User: The target is the NUMOD4 motif-containing HNH endonuclease from Jeotgalibaca porci, possibly just one domain of it, and the binder is a 71-residue minibinder.
Target sequence: MYFSTEKEVWKDIEGYEGLYMVSSDGEVKRMERKVYPPNGGVGIMKERILKGNANTSGYYRVFLSKDSKVKTKYIHRLVAKHFINNNNNYKEINHINGIKEDNRVENLEWVTREENVRHALINNLSDAVLTTDEVDEILSRSEVRAKDFAKKFEVSESTIFSIRSGRTWSSYTGIK
Starting binder sequence: MLEEYLRRLKLLSPAEQRRGLRRLVSQLDVDSDDDAEALVDFGMVAIEDPNSEKWEEFVGVVQIPMWDALR

This is the structural model for those sequences.
Amino acid sequence: MYFSTEKEVWKDIEGYEGLYMVSSDGEVKRMERKVYPPNGGVGIMKERILKGNANTSGYYRVFLSKDSKVKTKYIHRLVAKHFINNNNNYKEINHINGIKEDNRVENLEWVTREENVRHALINNLSDAVLTTDEVDEILSRSEVRAKDFAKKFEVSESTIFSIRSGRTWSSYTGIK
Amino acid sequence: MLEEYLRRLKLLSPAEQRRGLRRLVSQLDVDSDDDAEALVDFGMVAIEDPNSEKWEEFVGVVQIPMWDALR
């Protein structure tokens, strides 16, 4: 269990001001708003903490509605974008402790894709003998026998089977 | 009518629920097929939520844009 010792701060989500906010503790909330059902009445849609769900890679997302459009927003990206400077314009965000549900600002950092993969492997204590390029090849060439890739990359057949089945490297590949 | 449609989905098989959710989501302005499937997946999870918190969240996600489009 991870928690923040700092006071939680809330900010309007960019482009959704007055409609949705994100917190430094990784919470997203839908603000109270008036709604206009087809029967011509006026209702109130209450403020609600949005729980969302995880994608196959384990990253939690919420769905934001504005101007008759629905957009998917990943919680870790919302927190990093609103609370962490990105002067180097990095594209990905790492969960420092490896727990993707823990979207507190202190657990997030902007990184390159290669750094993100490396950190995920370290936190999962996964086999680090293969590169991301090699894992990508193993998955893209499913017609190649596991025995042949095992020989090529100097790993066990079990390593190839584990990658293809999603038992290992799932943080990078998204296979469940 | 949206609320009634959603309540009827809960009574159906998982396969019928997913088809109904896909039909519903296809009426929404969603950026990509991947995002549409993500929303369908959330709807399936929300149907099974014993506390109805995710169900209420999901219903709001669909109702807001549907009602906006009808104004």
Nobody has measured binding here; the structures and the effects we discuss are all a structure prediction model's output. The first step makes three substitutions in the binder: leucine 39 to serine, glutamate 53 to alanine and glutamate 57 to aspartate. Would you keep that variant or drop it?

Advisor: In the start, Leu39 on helix 3 lies against the target's Phe63. On helix 4, Glu53 only grazes the target's Arg48, while Glu57 covers Leu50 and Lys51 and hydrogen-bonds to the backbone of Lys51 and Gly52. Drop it; predicted binding suffers badly. The model no longer places the binder with confidence, so there are no new contacts to read. Serine is a poor nonpolar partner for Phe63, and aspartate is shorter than glutamate, but the three changes can't be separated.

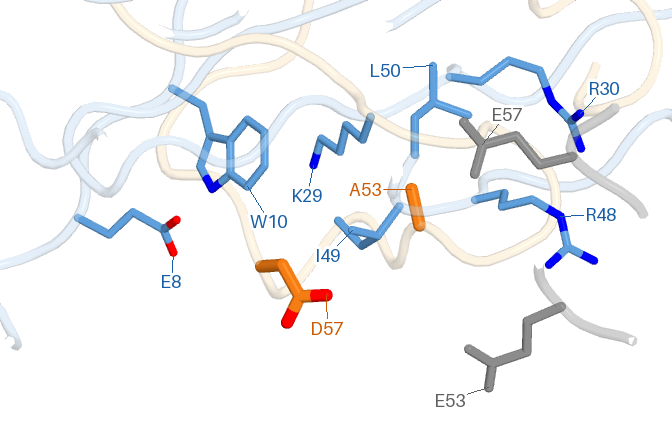
Glutamate 57 to aspartate and glutamate 53 to alanine, laid onto the earlier design's pose, with the old side chains gray, the new ones orange and target residues including Arg48, Ile49 and Leu50 blue. In every panel, a dashed line is a polar contact in that particular model; the text follows the consensus of the predictions, so the two can differ.

User: So the start is still the running best. Next come aspartate 29 to tyrosine and phenylalanine 42 to leucine. Should I prioritize that pair when choosing which binders to make?

Advisor: Asp29, in a loop, rests on the target's Lys69 and pairs backbone to backbone with Val70. Phe42, on helix 3, covers the target's Gly52, Asn53 and Phe63. No, deprioritize it; binding is predicted to fall. Tyr29 keeps both of its predecessor's contacts, whereas Leu42 reaches only Phe63. Losing an aromatic ring there may contribute, though the pair was tested only together.

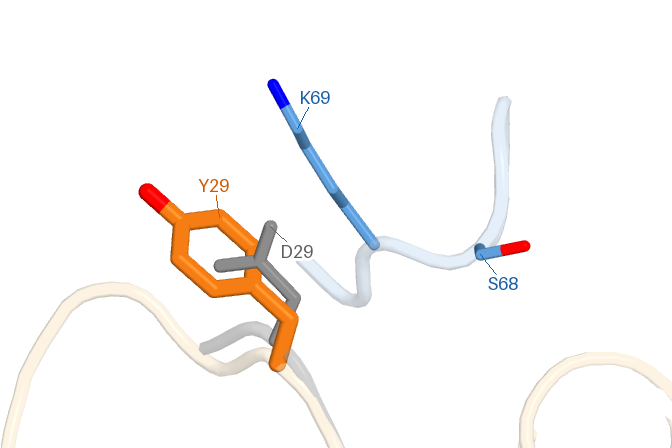
Aspartate 29 to tyrosine, shown with the target's Ser68 and Lys69.

User: The start carries on, then. Does proline 65 to leucine, on its own, leave predicted binding unchanged?

Advisor: Pro65, on helix 4, sits against the target's Ser68 and Val70. No, predicted binding goes down. Yet Leu65 holds both neighbors and adds Lys69, and elsewhere the binder's Asp41 and Asp68 form salt bridges with the target's Arg61 and Arg33. The contacts don't explain this loss.

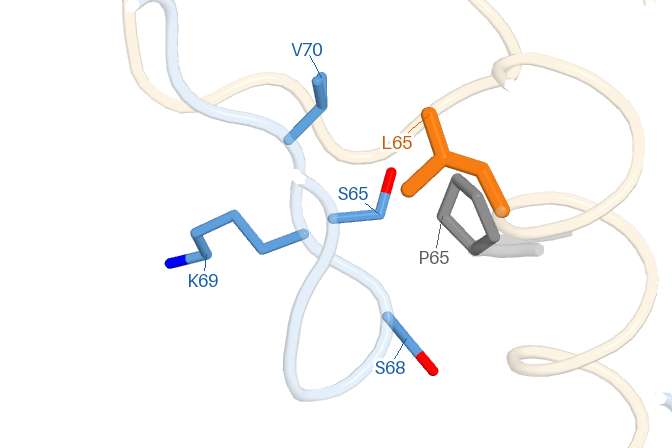
Proline 65 to leucine, shown with the target's Ser65, Ser68, Lys69 and Val70.

User: Still on the start: glutamate 53 to arginine plus leucine 70 to alanine. Is this variant predicted to bind the target less well than the running best?

Advisor: Glu53 brushes the target's Arg48, and Leu70, in the C-terminal loop, lies on the target's Pro38. No, it is predicted to bind better, and it becomes the running best. Oddly, neither new residue has a steady contact with the target. The binder's Asp68 gains a salt bridge with Arg33, which may help, but this step can't say which substitution matters.

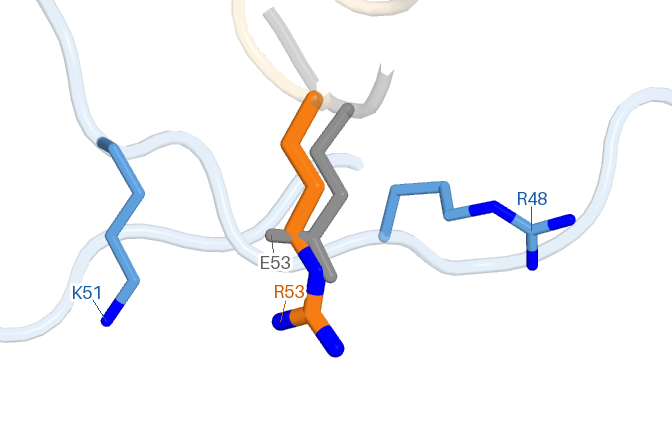
Glutamate 53 to arginine, shown with the target's Arg48 and Lys51.

User: From that new design, take aspartate 35 to leucine and alanine 38 to asparagine. Would one anticipate weaker predicted binding than the running best's?

Advisor: Both sit on helix 3. Asp35 packs against the target's Thr72 and hydrogen-bonds to its side chain and backbone; Ala38 nestles against Arg61 and Phe63. Yes, predicted binding is much weaker, and the model loses its confident placement. Leucine can't make Asp35's side-chain hydrogen bonds, and asparagine puts a polar group beside Phe63. Either could be responsible.

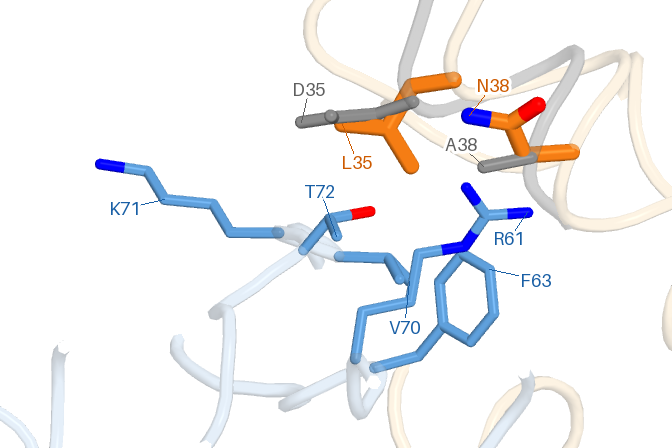
Aspartate 35 to leucine and alanine 38 to asparagine, shown with the target's Arg61, Phe63, Val70, Lys71 and Thr72.

User: The running best stays put. Now three together: phenylalanine 42 to asparagine, glutamate 56 to lysine and alanine 69 to methionine. Keep or drop?

Advisor: Phe42 covers the target's Asn53 and Phe63, Glu56 on helix 4 has a salt bridge with Arg48, and the backbone of Ala69, in the C-terminal loop, hydrogen-bonds to Ser68. Drop it; the model predicts a large loss of binding and gives no dependable pose. Swapping an aromatic for a polar residue and placing lysine near Arg48 both look unfavorable, but neither can be blamed alone.

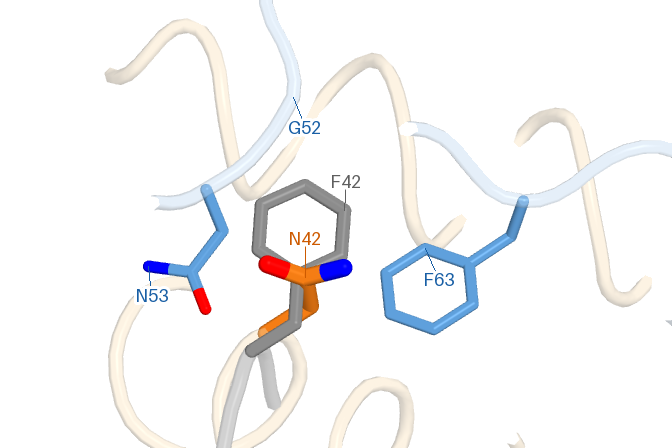
Phenylalanine 42 to asparagine, laid onto the earlier design's pose, with the target's Gly52, Asn53 and Phe63.

User: Next, a single substitution in the running best: arginine 53 back to glutamate. Should I prioritize it?

Advisor: Arg53 has no steady contact with the target. Yes, prioritize it; predicted binding rises, and this is the new running best. Glu53 forms a salt bridge with the target's Arg48, opposite charges meeting, which plausibly outweighs the salt bridges lost from the binder's Asp29, Glu56 and Asp68. This design differs from the start only by alanine at 70, so that substitution is favorable by itself in the predictions.

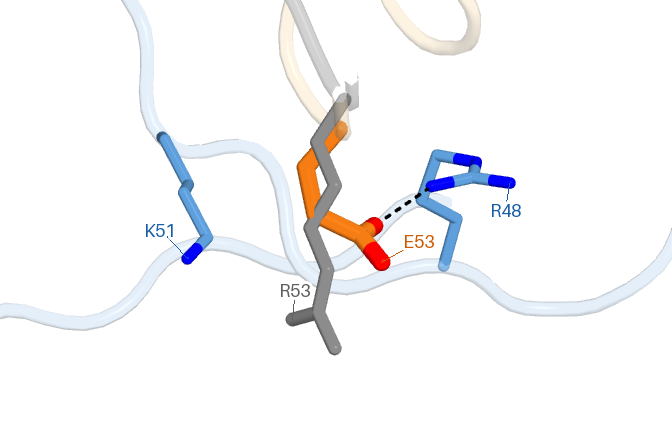
Arginine 53 to glutamate, shown with the target's Arg48 and Lys51.

User: With Glu53 and Ala70 in place, does glutamine 63 to serine plus alanine 70 to methionine leave predicted binding unchanged?

Advisor: Gln63, on helix 4, only skims the target's Met45, and Ala70 has no steady contact. No, binding is predicted to go down. Ser63 still skims Met45, Met70 settles on Pro38, and the binder's Asp29 regains a salt bridge with Lys69. More contact has not meant a better prediction, and the contacts don't say why.

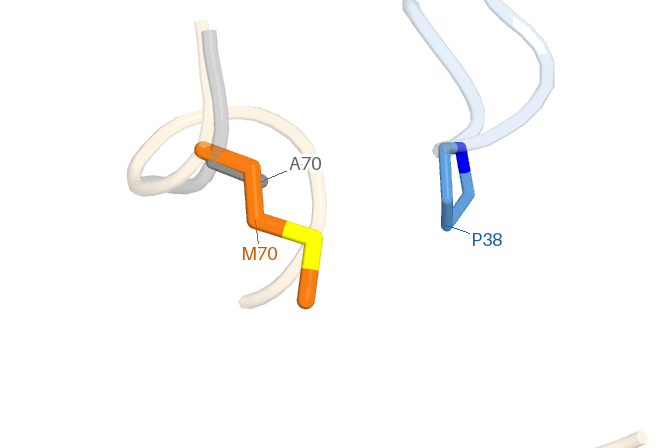
Alanine 70 to methionine, shown with the target's Pro38.

User: The running best is unchanged. Is glutamate 57 to lysine, alone, predicted to bind less well?

Advisor: Glu57 packs on the target's Leu50 and Lys51 and hydrogen-bonds to the backbone of Lys51 and Gly52. Yes, it is predicted to bind far less well, and the confident pose disappears. The substitution reverses the charge right beside the target's Lys51, so repulsion is a likely cause.

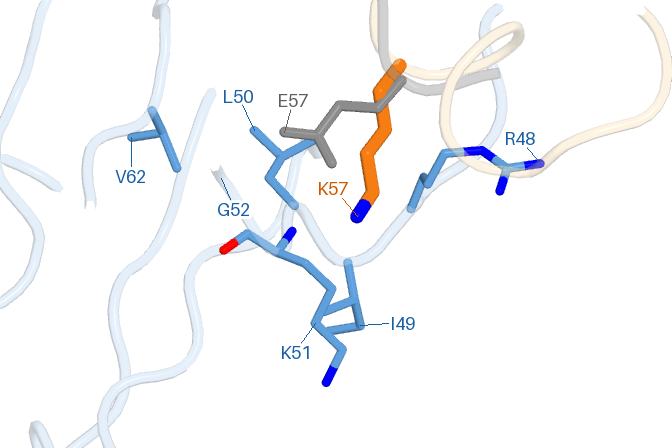
Glutamate 57 to lysine, shown with the target's Arg48, Ile49, Leu50, Lys51, Gly52 and Val62.

User: Back to the same running best, with tryptophan 67 to valine. Would one anticipate weaker predicted binding?

Advisor: Trp67, near the end of helix 4, spreads over the target's Val35, Tyr36, Pro37 and Pro38. Yes, predicted binding is much weaker. Val67 keeps only Val35, and the salt bridge between the binder's Glu53 and Arg48 goes too. Valine is probably too small to cover this nonpolar patch.

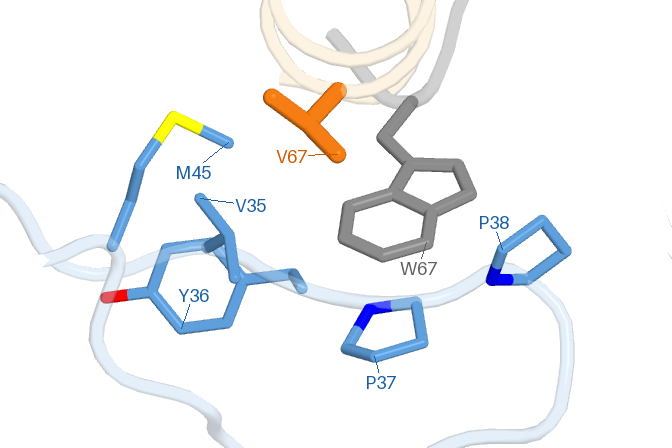
Tryptophan 67 to valine, shown with the target's Val35, Tyr36, Pro37, Pro38 and Met45.

User: Trp67 stays, then. What about valine 30 to alanine with lysine 54 to methionine: keep or drop?

Advisor: Val30, in a loop, grazes the target's Val70; Lys54, on helix 4, grazes Gly52 and Asn53. Drop it; predicted binding suffers badly. Ala30 still grazes Val70 and Met54 now packs on Lys51, while the binder's Asp35 no longer packs on Thr72. Those shifts look too modest to account for so large a drop.

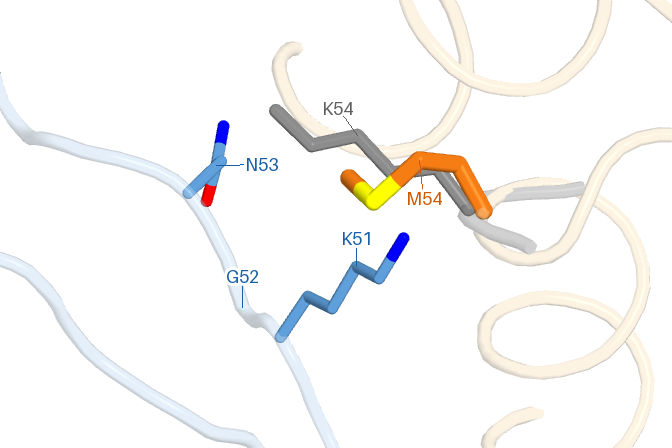
Lysine 54 to methionine, shown with the target's Lys51, Gly52 and Asn53.

User: Three more on the same running best: isoleucine 64 to leucine, tryptophan 67 to methionine and aspartate 68 to glutamate. Should I prioritize this set?

Advisor: Ile64, on helix 4, packs on the target's Arg33 and Met45, Trp67 covers Val35 through Pro38, and Asp68, just past the helix, touches Ser68. Yes, prioritize it; binding is predicted to rise, and all three carry forward. Leu64 adds Ser65. Met67 gives up Pro38 but pairs backbone to backbone with Tyr36. Glu68 gains a salt bridge with Arg33 and hydrogen bonds to Ser65 and to the backbone of Asp67 and Ser68. The longer acid's reach is a plausible contributor, but the set was tested as one.

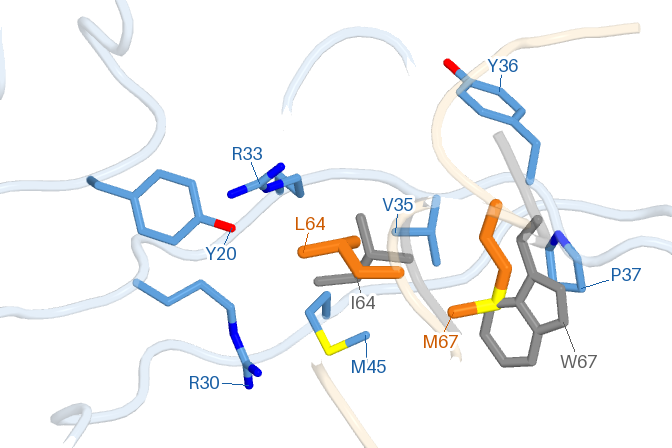
Tryptophan 67 to methionine and isoleucine 64 to leucine, shown with the target's Tyr20, Arg30, Arg33, Val35, Tyr36, Pro37 and Met45.

User: On that new running best, does leucine 28 to isoleucine leave predicted binding unchanged?

Advisor: Leu28, in a loop, has no steady contact with the target. Yes, predicted binding is about unchanged, so the substitution isn't carried forward. Ile28 does pack on Val70, and the binder's Glu56 regains its salt bridge with Arg48. Swapping one similar-sized nonpolar residue for another is a mild change, which fits.

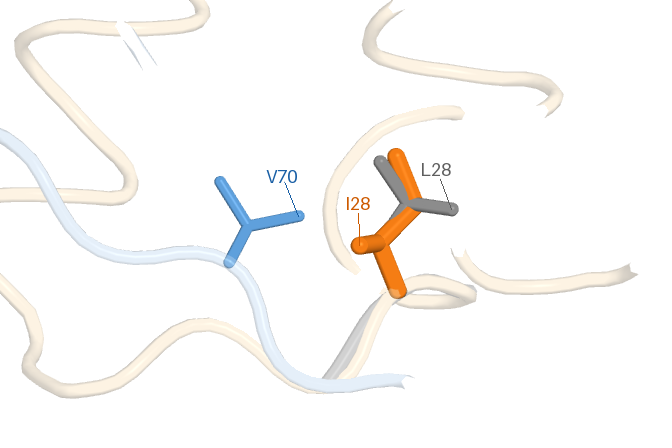
Leucine 28 to isoleucine, shown with the target's Val70.

User: Now lysine 54 to alanine, with methionine 67 returned to tryptophan. Is this predicted to bind less well than the running best?

Advisor: Lys54 grazes the target's Gly52 and Asn53; Met67 packs on Val35, Tyr36 and Pro37 and shares a backbone pairing with Tyr36. No, it is predicted to bind about as well; the running best stays. Ala54 has no steady contact, while Trp67 keeps all of methionine's contacts and regains Pro38. Both large nonpolar side chains seem able to cover this patch.

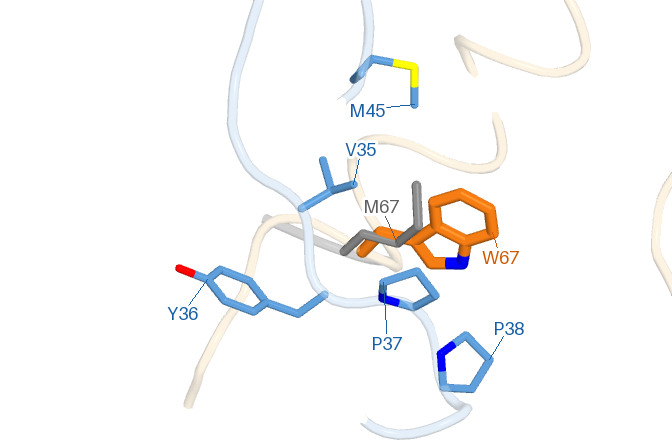
Methionine 67 to tryptophan, shown with the target's Val35, Tyr36, Pro37, Pro38 and Met45.

User: And aspartate 34 to glutamate, alone? Would one anticipate weaker predicted binding?

Advisor: Asp34, on helix 3, has no steady contact with the target. No, comparable binding is predicted, and the running best holds. Glu34 makes no steady contact either, and the charge is the same, so little change is unsurprising.

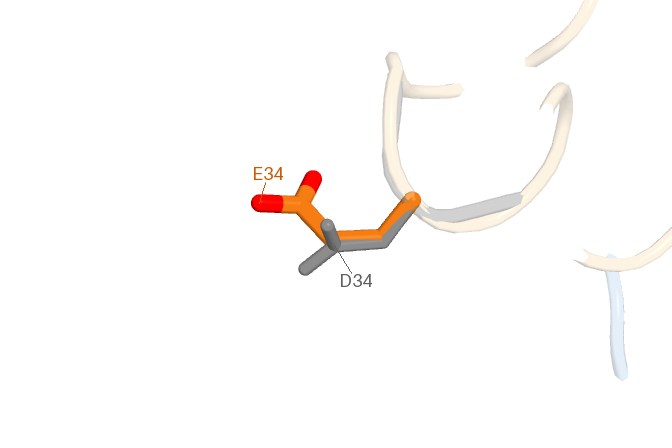
Aspartate 34 to glutamate, with no target residue close enough to be drawn.

User: Then leucine 64 to alanine, also alone. Keep or drop?

Advisor: Leu64 packs on the target's Arg33, Met45 and Ser65. Drop it; predicted binding suffers. Ala64 holds only Met45. The binder's Met67 also stops packing on Tyr36 and Pro37, and Asp35 loses its hydrogen bond to the backbone of Thr72. Alanine is probably too small to fill the space.

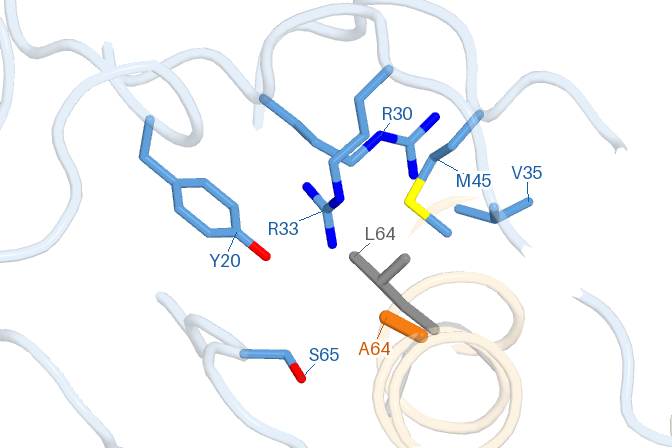
Leucine 64 to alanine, shown with the target's Tyr20, Arg30, Arg33, Val35, Met45 and Ser65.

User: Which design ends up best, and what does this target want from a binder?

Advisor: The best is the one carrying Leu64, Met67, Glu68 and Ala70, with Glu53 as in the start. It is predicted to bind far better than the start.
Final binder sequence: MLEEYLRRLKLLSPAEQRRGLRRLVSQLDVDSDDDAEALVDFGMVAIEDPNSEKWEEFVGVVQLPMMEAAR

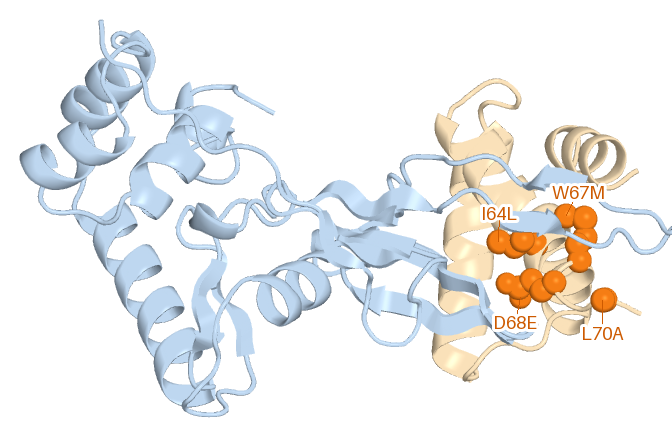
The whole final complex, with the target pale blue, the binder pale orange and the side chains that differ from the start as orange spheres.

The predictions favor acids facing the target's basic residues. Position 57 wants glutamate: lysine alone is heavily penalized, and aspartate fails in company with other changes. Glutamate beats arginine at 53, opposite Arg48, and an acid at 68 can reach Arg33, with glutamate part of a favorable set. Asp35 appears to matter at Thr72, though it was changed only alongside Ala38.

Nonpolar bulk suits the rest. Position 64 wants leucine or isoleucine rather than alanine, and 67 wants tryptophan or methionine rather than valine. Phe42, Leu39 and Ala38 gather around the target's Phe63; every variant that altered them is predicted to do worse, but always with other substitutions present.

Proline is favored over leucine at 65, and alanine over leucine at 70, for reasons the contacts don't show. Positions 28 and 34 tolerate close relatives. Above all, avoid positive charge at 57, undersized side chains at 64 and 67, and the assumption that more contacts mean better predicted binding.